# Reading the interface of a minibinder and a Pantoea protein

The binder covers a largely helical stretch of a phosphopantetheine-binding protein from Pantoea, where hydrophobic side chains lie among acidic ones, along with a nearby loop that carries an arginine. It is an 87-residue minibinder made of two helices joined by a loop.

Target sequence: TALAAVWCELLGVTQVGRHDNFFELGGHSLMAVQLMNRIKASFLIDVPISTFFMSPTIFELSEAILSAQVKMAQDTEIEEIEKMIDLMSPEELELILKEGSDL

Starting binder sequence: SRRLRRLLKKLKVMKKRLKRKIYQLQPTIIAELEEIDDEEDDEASDEEDIESIDDIVDKGIDDLEERFDELEDRIQKFIAKAEAEDQ

The two are predicted to dock like this:
Amino acid sequence: TALAAVWCELLGVTQVGRHDNFFELGGHSLMAVQLMNRIKASFLIDVPISTFFMSPTIFELSEAILSAQVKMAQDTEIEEIEKMIDLMSPEELELILKEGSDL
Amino acid sequence: SRRLRRLLKKLKVMKKRLKRKIYQLQPTIIAELEEIDDEEDDEASDEEDIESIDDIVDKGIDDLEERFDELEDRIQKFIAKAEAEDQ
């Protein structure tokens, strides 16, 4: 898979287990930064590197990626609508009623 | 109030689309994980990993529904006010 391939490339190993520890396999801080940059490029999301340091396995990284993807999916569209509704006022409602037009 | 009811209808369509997008993330991530480490794992270990992924998706869906319920409530209140003023 894409994530496993990145780990194998960075660590110089032929395969990696789902729960293997990045740093026990020979990883270090610079490589972790490289990994986060690759994830950002591949998945178009930001995973805080501190999150990775706390739980440095492929599985827990996958959980973090999923959480970021779920949040990004809804934040992108919902925030625009929330702003629009926050701006609605009795005057804007009256204007809609006076126009009486359909969308 | 016709515009507001159309907006409410658009929000319901958008909610369904976003739920679909979030649910689609689940099988993609599970397939990647199963490819990595499936040969020696017992079913109980895989079940725990899959359950953790399910929980993340479920929480995301719950958050989505709460945010849309709040938006719909605010729009419904505007609709009710508009209809009362037409009386």
């Amino acid at each position: 898979t894409a994530l496993a391939a990145v780990w194998c490339e960075l660590l110089g190993v032929t395969q990696v287990g789902r729960h293997d520890n990045f740093f026990e396999l020979g990883g270090h801080s610079l490589m972790a930064v490289q990994l986060m940059n690759r994830i950002k490029a591949s998945f178009l999301i930001d995973v805080p590197i501190s999150t990775f340091f706390m739980s440095p396995t492929i599985f827990e990284l996958s959980e973090a990626i999923l959480s970021a993807q779920v949040k990004m999916a809804q934040d992108t569209e919902i925030e625009e609508i929330e702003k629009m509704i926050d701006l609605m006022s009795p005057e804007e409602l009256e204007l809609i009623l006076k126009e009486g037009s359909d969308l | 109030s016709r515009r507001l009811r159309r907006l409410l209808k658009k929000l319901k369509v958008m909610k369904k689309r976003l739920k679909r997008k979030i649910y689609q993330l689940q099988p993609t991530i599970i397939a990647e994980l199963e490819e990595i480490d499936d040969e020696e794992d017992d079913e109980a270990s895989d079940e725990e990993d899959i359950e953790s992924i399910d929980d993340i998706v479920d929480k995301g869906i719950d958050d989505l529904e709460e945010r849309f319920d709040e938006l719909e409530d605010r729009i419904q209140k505007f609709i009710a006010k508009a209809e009362a003023e037409d009386q």

The structures and binding effects described here are computed predictions, not measurements. Each step is made on the best design so far and compared with it.

## Step 1: Arg3 to Gln

Binder Arg3, early in helix 1, has no steady partner on the target. What happens if it becomes Gln?

Prediction: Binding is expected to stay about the same. Gln3 meets target Leu97 and Lys98 to no evident benefit, and the edit is dropped.

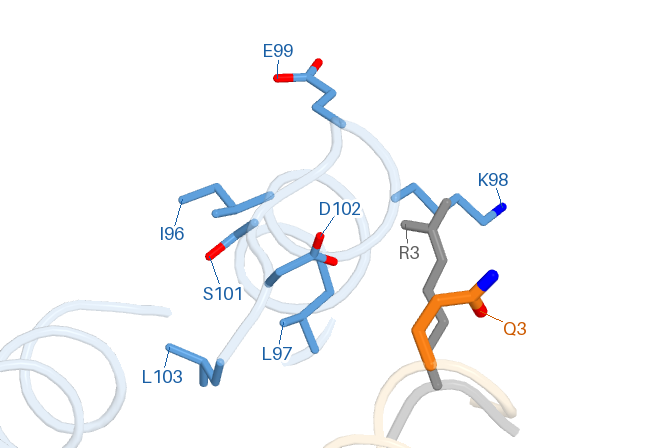
Arg3 to Gln, with the old side chain gray, the new one orange, and target residues including Leu97 and Lys98 blue. Only one of the repeated predictions is pictured each time, with dashes for its possible hydrogen bonds; a bond that most other predictions lack is treated as absent in the text.

## Step 2: Leu33 to Asp and Lys81 to Leu

In binder helix 1, Leu33 rests against target Arg18, Phe59 and Ser62, and its backbone hydrogen-bonds to that arginine. Lys81, in helix 2, touches target Leu93. What if they become Asp and Leu, respectively?

Prediction: Predicted binding is far weaker, and both edits are discarded. The binder cannot be placed reliably. Burying a charge beside target Phe59 is a plausible cause, but neither edit is tested alone.

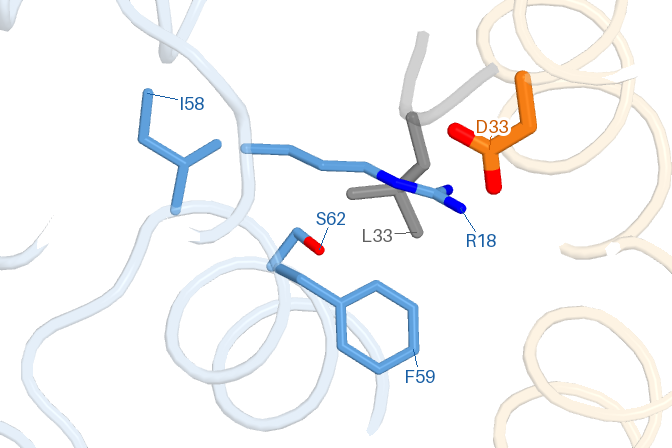
Leu33 to Asp, with target Arg18, Ile58, Phe59 and Ser62.

## Step 3: Arg67 to Asp

Binder Arg67, in helix 2, forms salt bridges with target Asp75 and Glu82 and lies against Ile78. How does Asp fare there?

Prediction: The edit is predicted to destabilize the complex severely and is not kept. No dependable bound arrangement emerges, probably because attraction to the target's acids turns into repulsion.

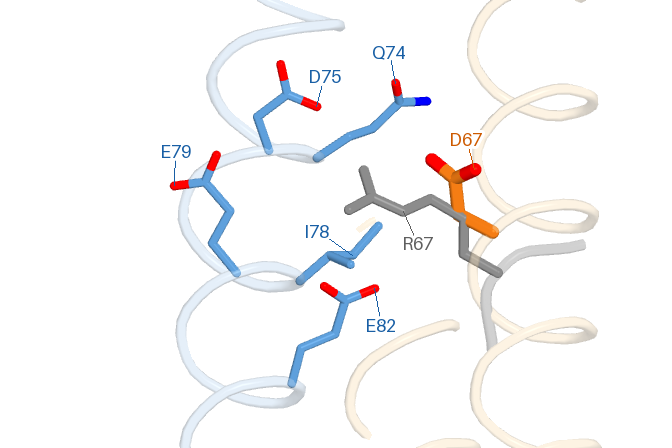
Arg67 to Asp, with target Asp75, Ile78 and Glu82.

## Step 4: Leu71 to Lys

One turn along, binder Leu71 nestles among target Ile81, Glu82 and Ile85. What does Lys do here?

Prediction: It is expected to hurt binding, so Leu stays. Of those partners, Lys71 retains only Ile81, which suggests that a charged tip suits this mostly hydrophobic patch poorly.

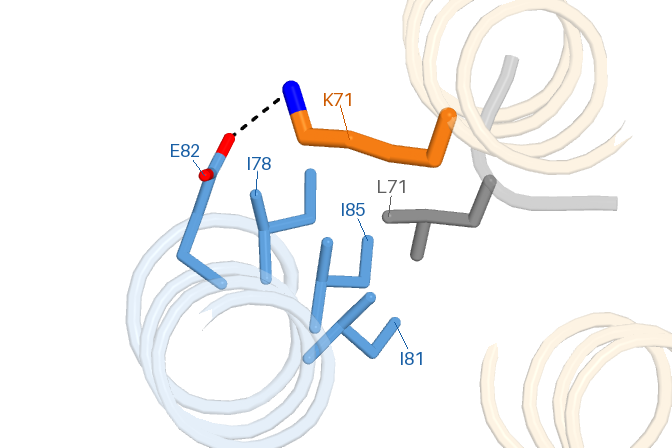
Leu71 to Lys, with target Ile81, Glu82 and Ile85.

## Step 5: Asp46 to Leu

Binder Asp46, in helix 2, makes a salt bridge with target Arg18. What follows from changing it to Leu?

Prediction: Predicted binding is stronger, and the edit is carried forward. Leu46 leans on target Arg18, while the distant binder Arg3 and Leu4 gain contact with target Leu97. Binder Asp49 already pairs with the arginine, so nonpolar cover may be worth more than another acid.

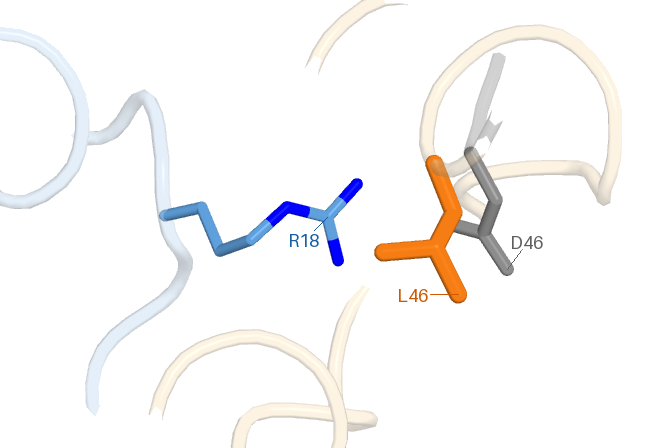
Asp46 to Leu, with target Arg18.

## Step 6: Met14 to Arg and Val57 to Ala

Binder Met14, in helix 1, touches target Ile81, and Val57, in helix 2, touches target Leu66. How do Arg14 and Ala57 fare together?

Prediction: The pair is predicted to stabilize the complex, and both join the best design so far. Arg14 keeps the Ile81 contact and adds a salt bridge to target Glu77, while Ala57 only grazes Leu66. The bridge may explain the gain, though the two effects are not separated.

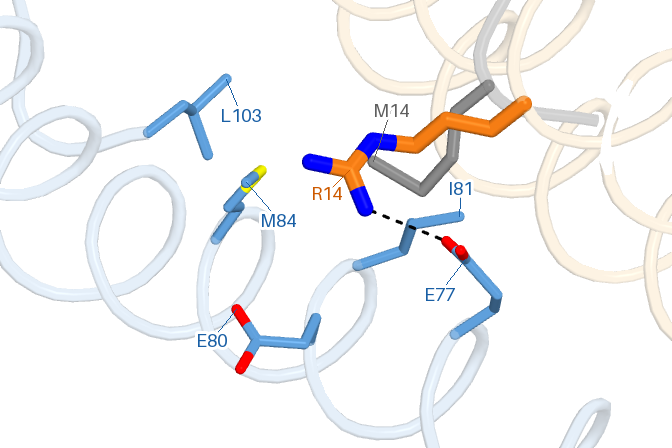
Met14 to Arg, with target Glu77, Glu80 and Ile81.

## Step 7: Arg67 to Gln

Binder Arg67 now hydrogen-bonds to target Gln74, pairs with Asp75 and touches Ile78. What if it becomes Gln, polar but neutral?

Prediction: Modelled binding is weaker, and Arg stays. Gln67 still reaches Ile78 but makes neither polar interaction, the likely source of the loss.

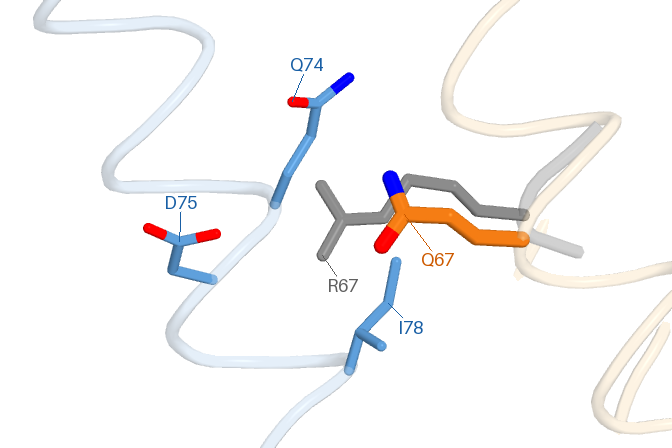
Arg67 to Gln, with target Gln74, Asp75 and Ile78.

## Step 8: Arg67 to Phe

What about Phe in place of binder Arg67, facing the same target Gln74, Asp75 and Ile78?

Prediction: This edit is expected to hurt and is set aside. The ring merely brushes target Ile81. Hydrophobic bulk apparently cannot replace arginine's charge and hydrogen bonding.

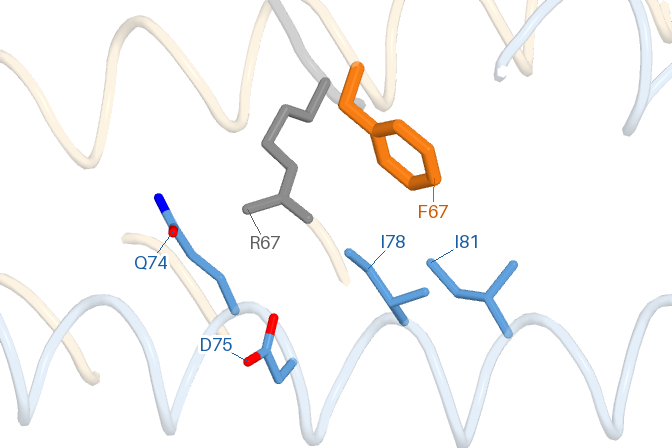
Arg67 to Phe, with target Gln74, Asp75, Ile78 and Ile81.

## Step 9: Arg14 to Glu

Binder Arg14 pairs with target Glu77 and lies along Ile81. What comes of swapping it for Glu?

Prediction: The swap is predicted to destabilize the complex, so Arg remains. Glu14 puts a negative charge close to target Glu77, presumably trading a salt bridge for repulsion.

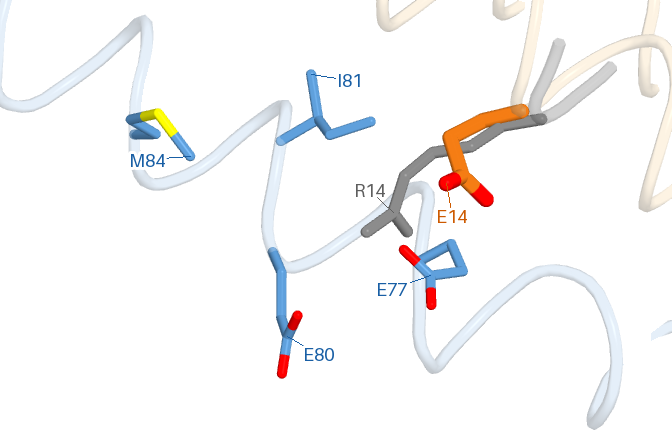
Arg14 to Glu, with target Glu77, Glu80 and Ile81.

## Step 10: Leu46 to Arg and Arg67 to His

Binder Leu46 covers target Arg18, and binder Arg67 engages target Gln74, Asp75 and Ile78. Where do Arg46 and His67 leave the complex?

Prediction: Computed binding is much weaker, and neither edit is kept. Arg46 brings like charge near target Arg18, and His67 holds only Ile78. Either could contribute to the loss.

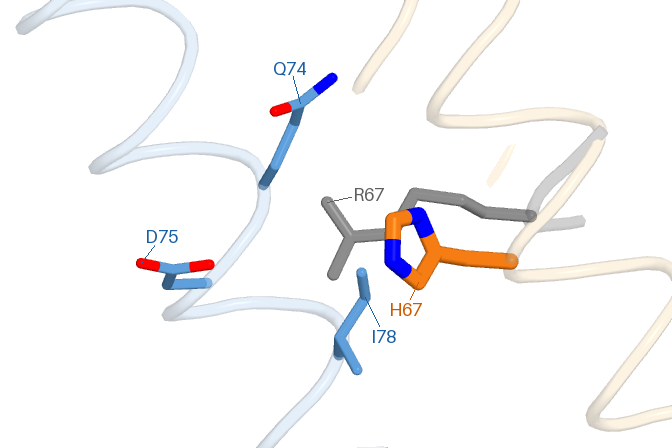
Arg67 to His, with target Gln74, Asp75 and Ile78.

## Step 11: Gln26 to Arg

Binder Gln26, in helix 1, just reaches target Leu66. What difference does Arg make?

Prediction: It is expected to help binding and enters the best design so far. Arg26 also only skims Leu66, so its own contacts do not explain the gain. The effect may be indirect: binder Leu25 gains contact with target Val70, and binder Glu32 with target Leu3.

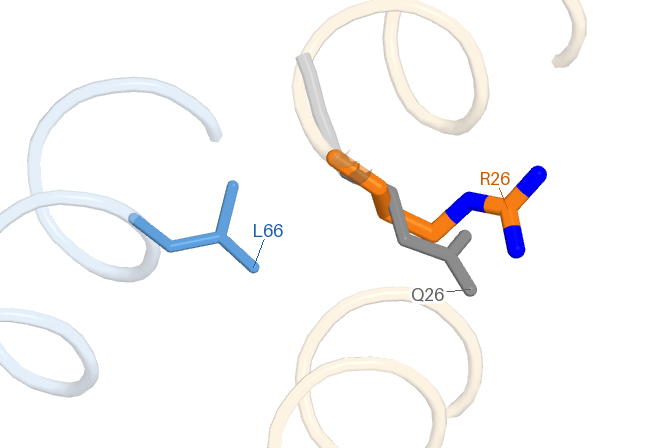
Gln26 to Arg, with target Leu66.

## Step 12: Ser52 to Ala and Asp86 to Asn

In binder helix 2, Ser52 touches target Phe59 and hydrogen-bonds to Glu63, while binder Asp86 has no lasting contact. What do Ala52 and Asn86 bring?

Prediction: Predicted binding is essentially unchanged, and both are left behind. Ala52 keeps Phe59 but loses the hydrogen bond, and Asn86 grazes target Glu99. That bond may therefore be dispensable.

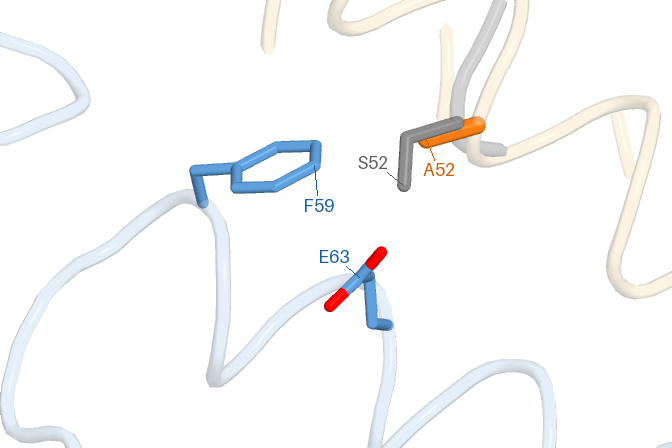
Ser52 to Ala, with target Phe59 and Glu63.

## Step 13: Leu25 to Met and Phe78 to Met

Binder Leu25, in helix 1, sits against target Leu66, Gln69 and Val70, and Phe78, in helix 2, against target Ile85. What if both become Met?

Prediction: Little change in binding is expected, and the pair is not adopted. Each methionine keeps the same partners, suggesting some freedom in hydrophobic shape.

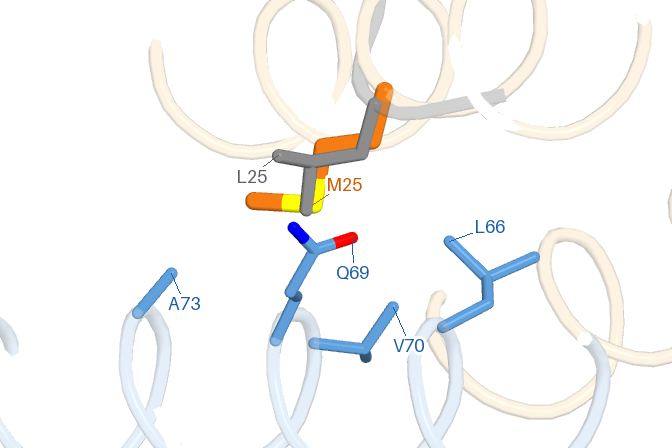
Leu25 to Met, with target Leu66, Gln69 and Val70.

## Step 14: Arg26 to Ile and Ile75 to Leu

Binder Arg26 skims target Leu66, and Ile75, in helix 2, rests on target Ile85. How does the design respond to Ile26 and Leu75?

Prediction: Together they are predicted to destabilize the complex greatly and are rejected. Neither new residue holds a steady contact, and binder Ile29 loses target Ser62 and Ile65. Packing seems disturbed on both helices, but each edit's share is unknown.

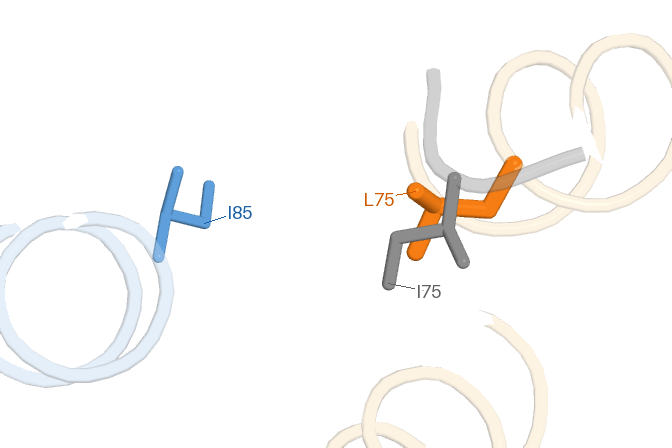
Ile75 to Leu, with target Ile85.

## Step 15: Lys10 to Glu

Binder Lys10, in helix 1, has no consistent target partner. Does reversing its charge with Glu matter?

Prediction: Modelled binding holds about level, and Lys stays. Glu10 scarcely reaches target Met84, so it is probably too peripheral to count.

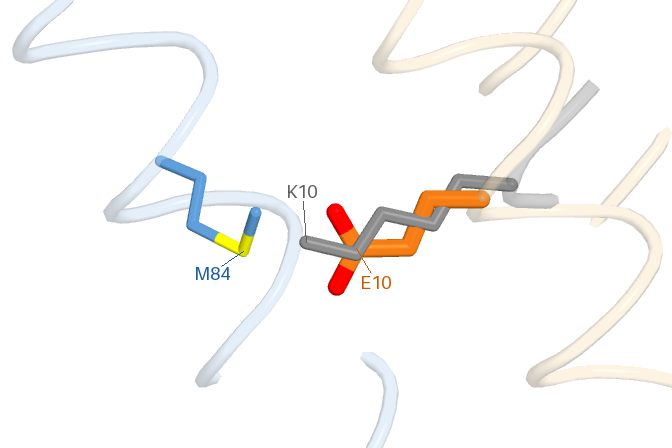
Lys10 to Glu, with target Met84.

## Step 16: Arg3 to Tyr and Glu35 to Ser

At opposite ends of binder helix 1, Arg3 now forms a salt bridge with target Glu92, and Glu35 touches target Thr1. What happens with Tyr3 and Ser35?

Prediction: The pair is expected to be roughly neutral and is not retained. Tyr3 settles against target Met88, while Ser35 hardly meets Thr1. New packing may offset the lost bridge.

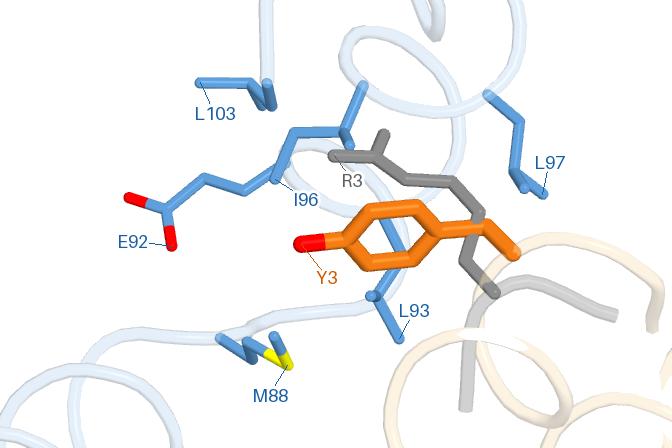
Arg3 to Tyr, with target Met88 and Glu92.

## Step 17: Glu85 to Leu

Binder Glu85, late in helix 2, makes no persistent contact. What does Leu offer there?

Prediction: Computed binding is much the same, so Glu remains. Leu85 finds target Leu97, but this outlying contact seems to add little.

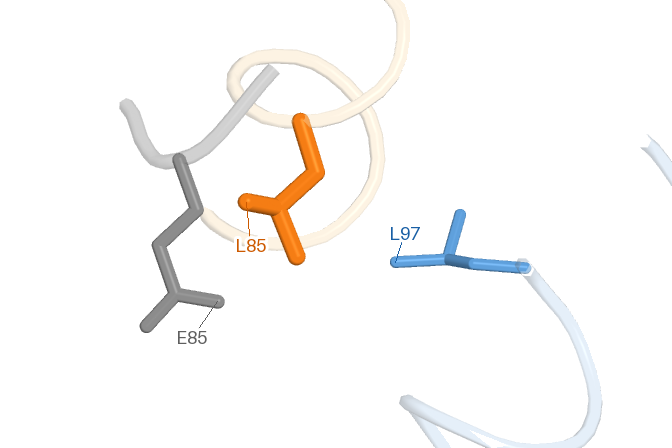
Glu85 to Leu, with target Leu97.

## What this target wants

The best design overall comes from step 11 and carries Met14 to Arg, Gln26 to Arg, Asp46 to Leu and Val57 to Ala. Its predicted binding is far stronger than the starting design's, and its interface is modelled with confidence.

Final binder sequence: SRRLRRLLKKLKVRKKRLKRKIYQLRPTIIAELEEIDDEEDDEASLEEDIESIDDIADKGIDDLEERFDELEDRIQKFIAKAEAEDQ

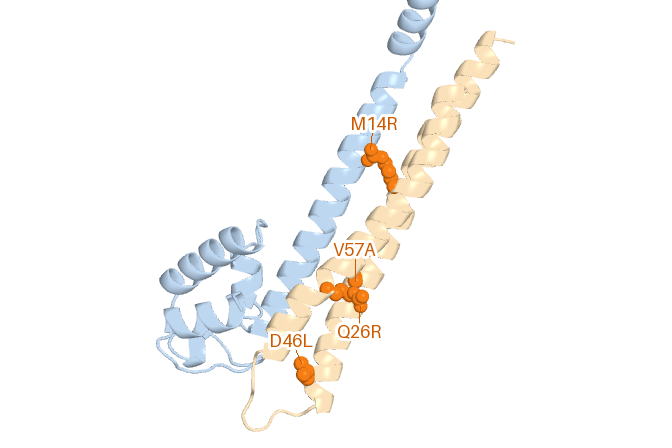
The final complex, with the target pale blue, the binder pale orange, and side chains that differ from the start as orange spheres.

The predictions favor arginine at binder positions 14 and 67, where it can pair with acids while lying against an isoleucine. Arg14 meets target Glu77, Glu80 and Ile81, and Arg67 meets target Gln74, Asp75 and Ile78. Around target Arg18, they favor Leu at binder position 46, with binder Asp41 and Asp49 supplying salt bridges. They also favor binder Arg26, for unclear reasons.

Hydrophobic binder residues carry much of the remaining modelled interface: Leu25, Ile29 and Leu33 along the stretch from target Phe59 to Val70, and Phe68, Leu71, Ile75 and Phe78 over target Ile78, Ile81 and Ile85. Methionine appears tolerated at binder positions 25 and 78, and edits near the binder's ends change little.

The predictions disfavor acids at binder positions 14 and 67, Gln or Phe at 67, and Lys at 71. Binder Asp33, Arg46, His67, Ile26, Leu75 and Leu81 also warrant caution, although each appears only in a paired edit.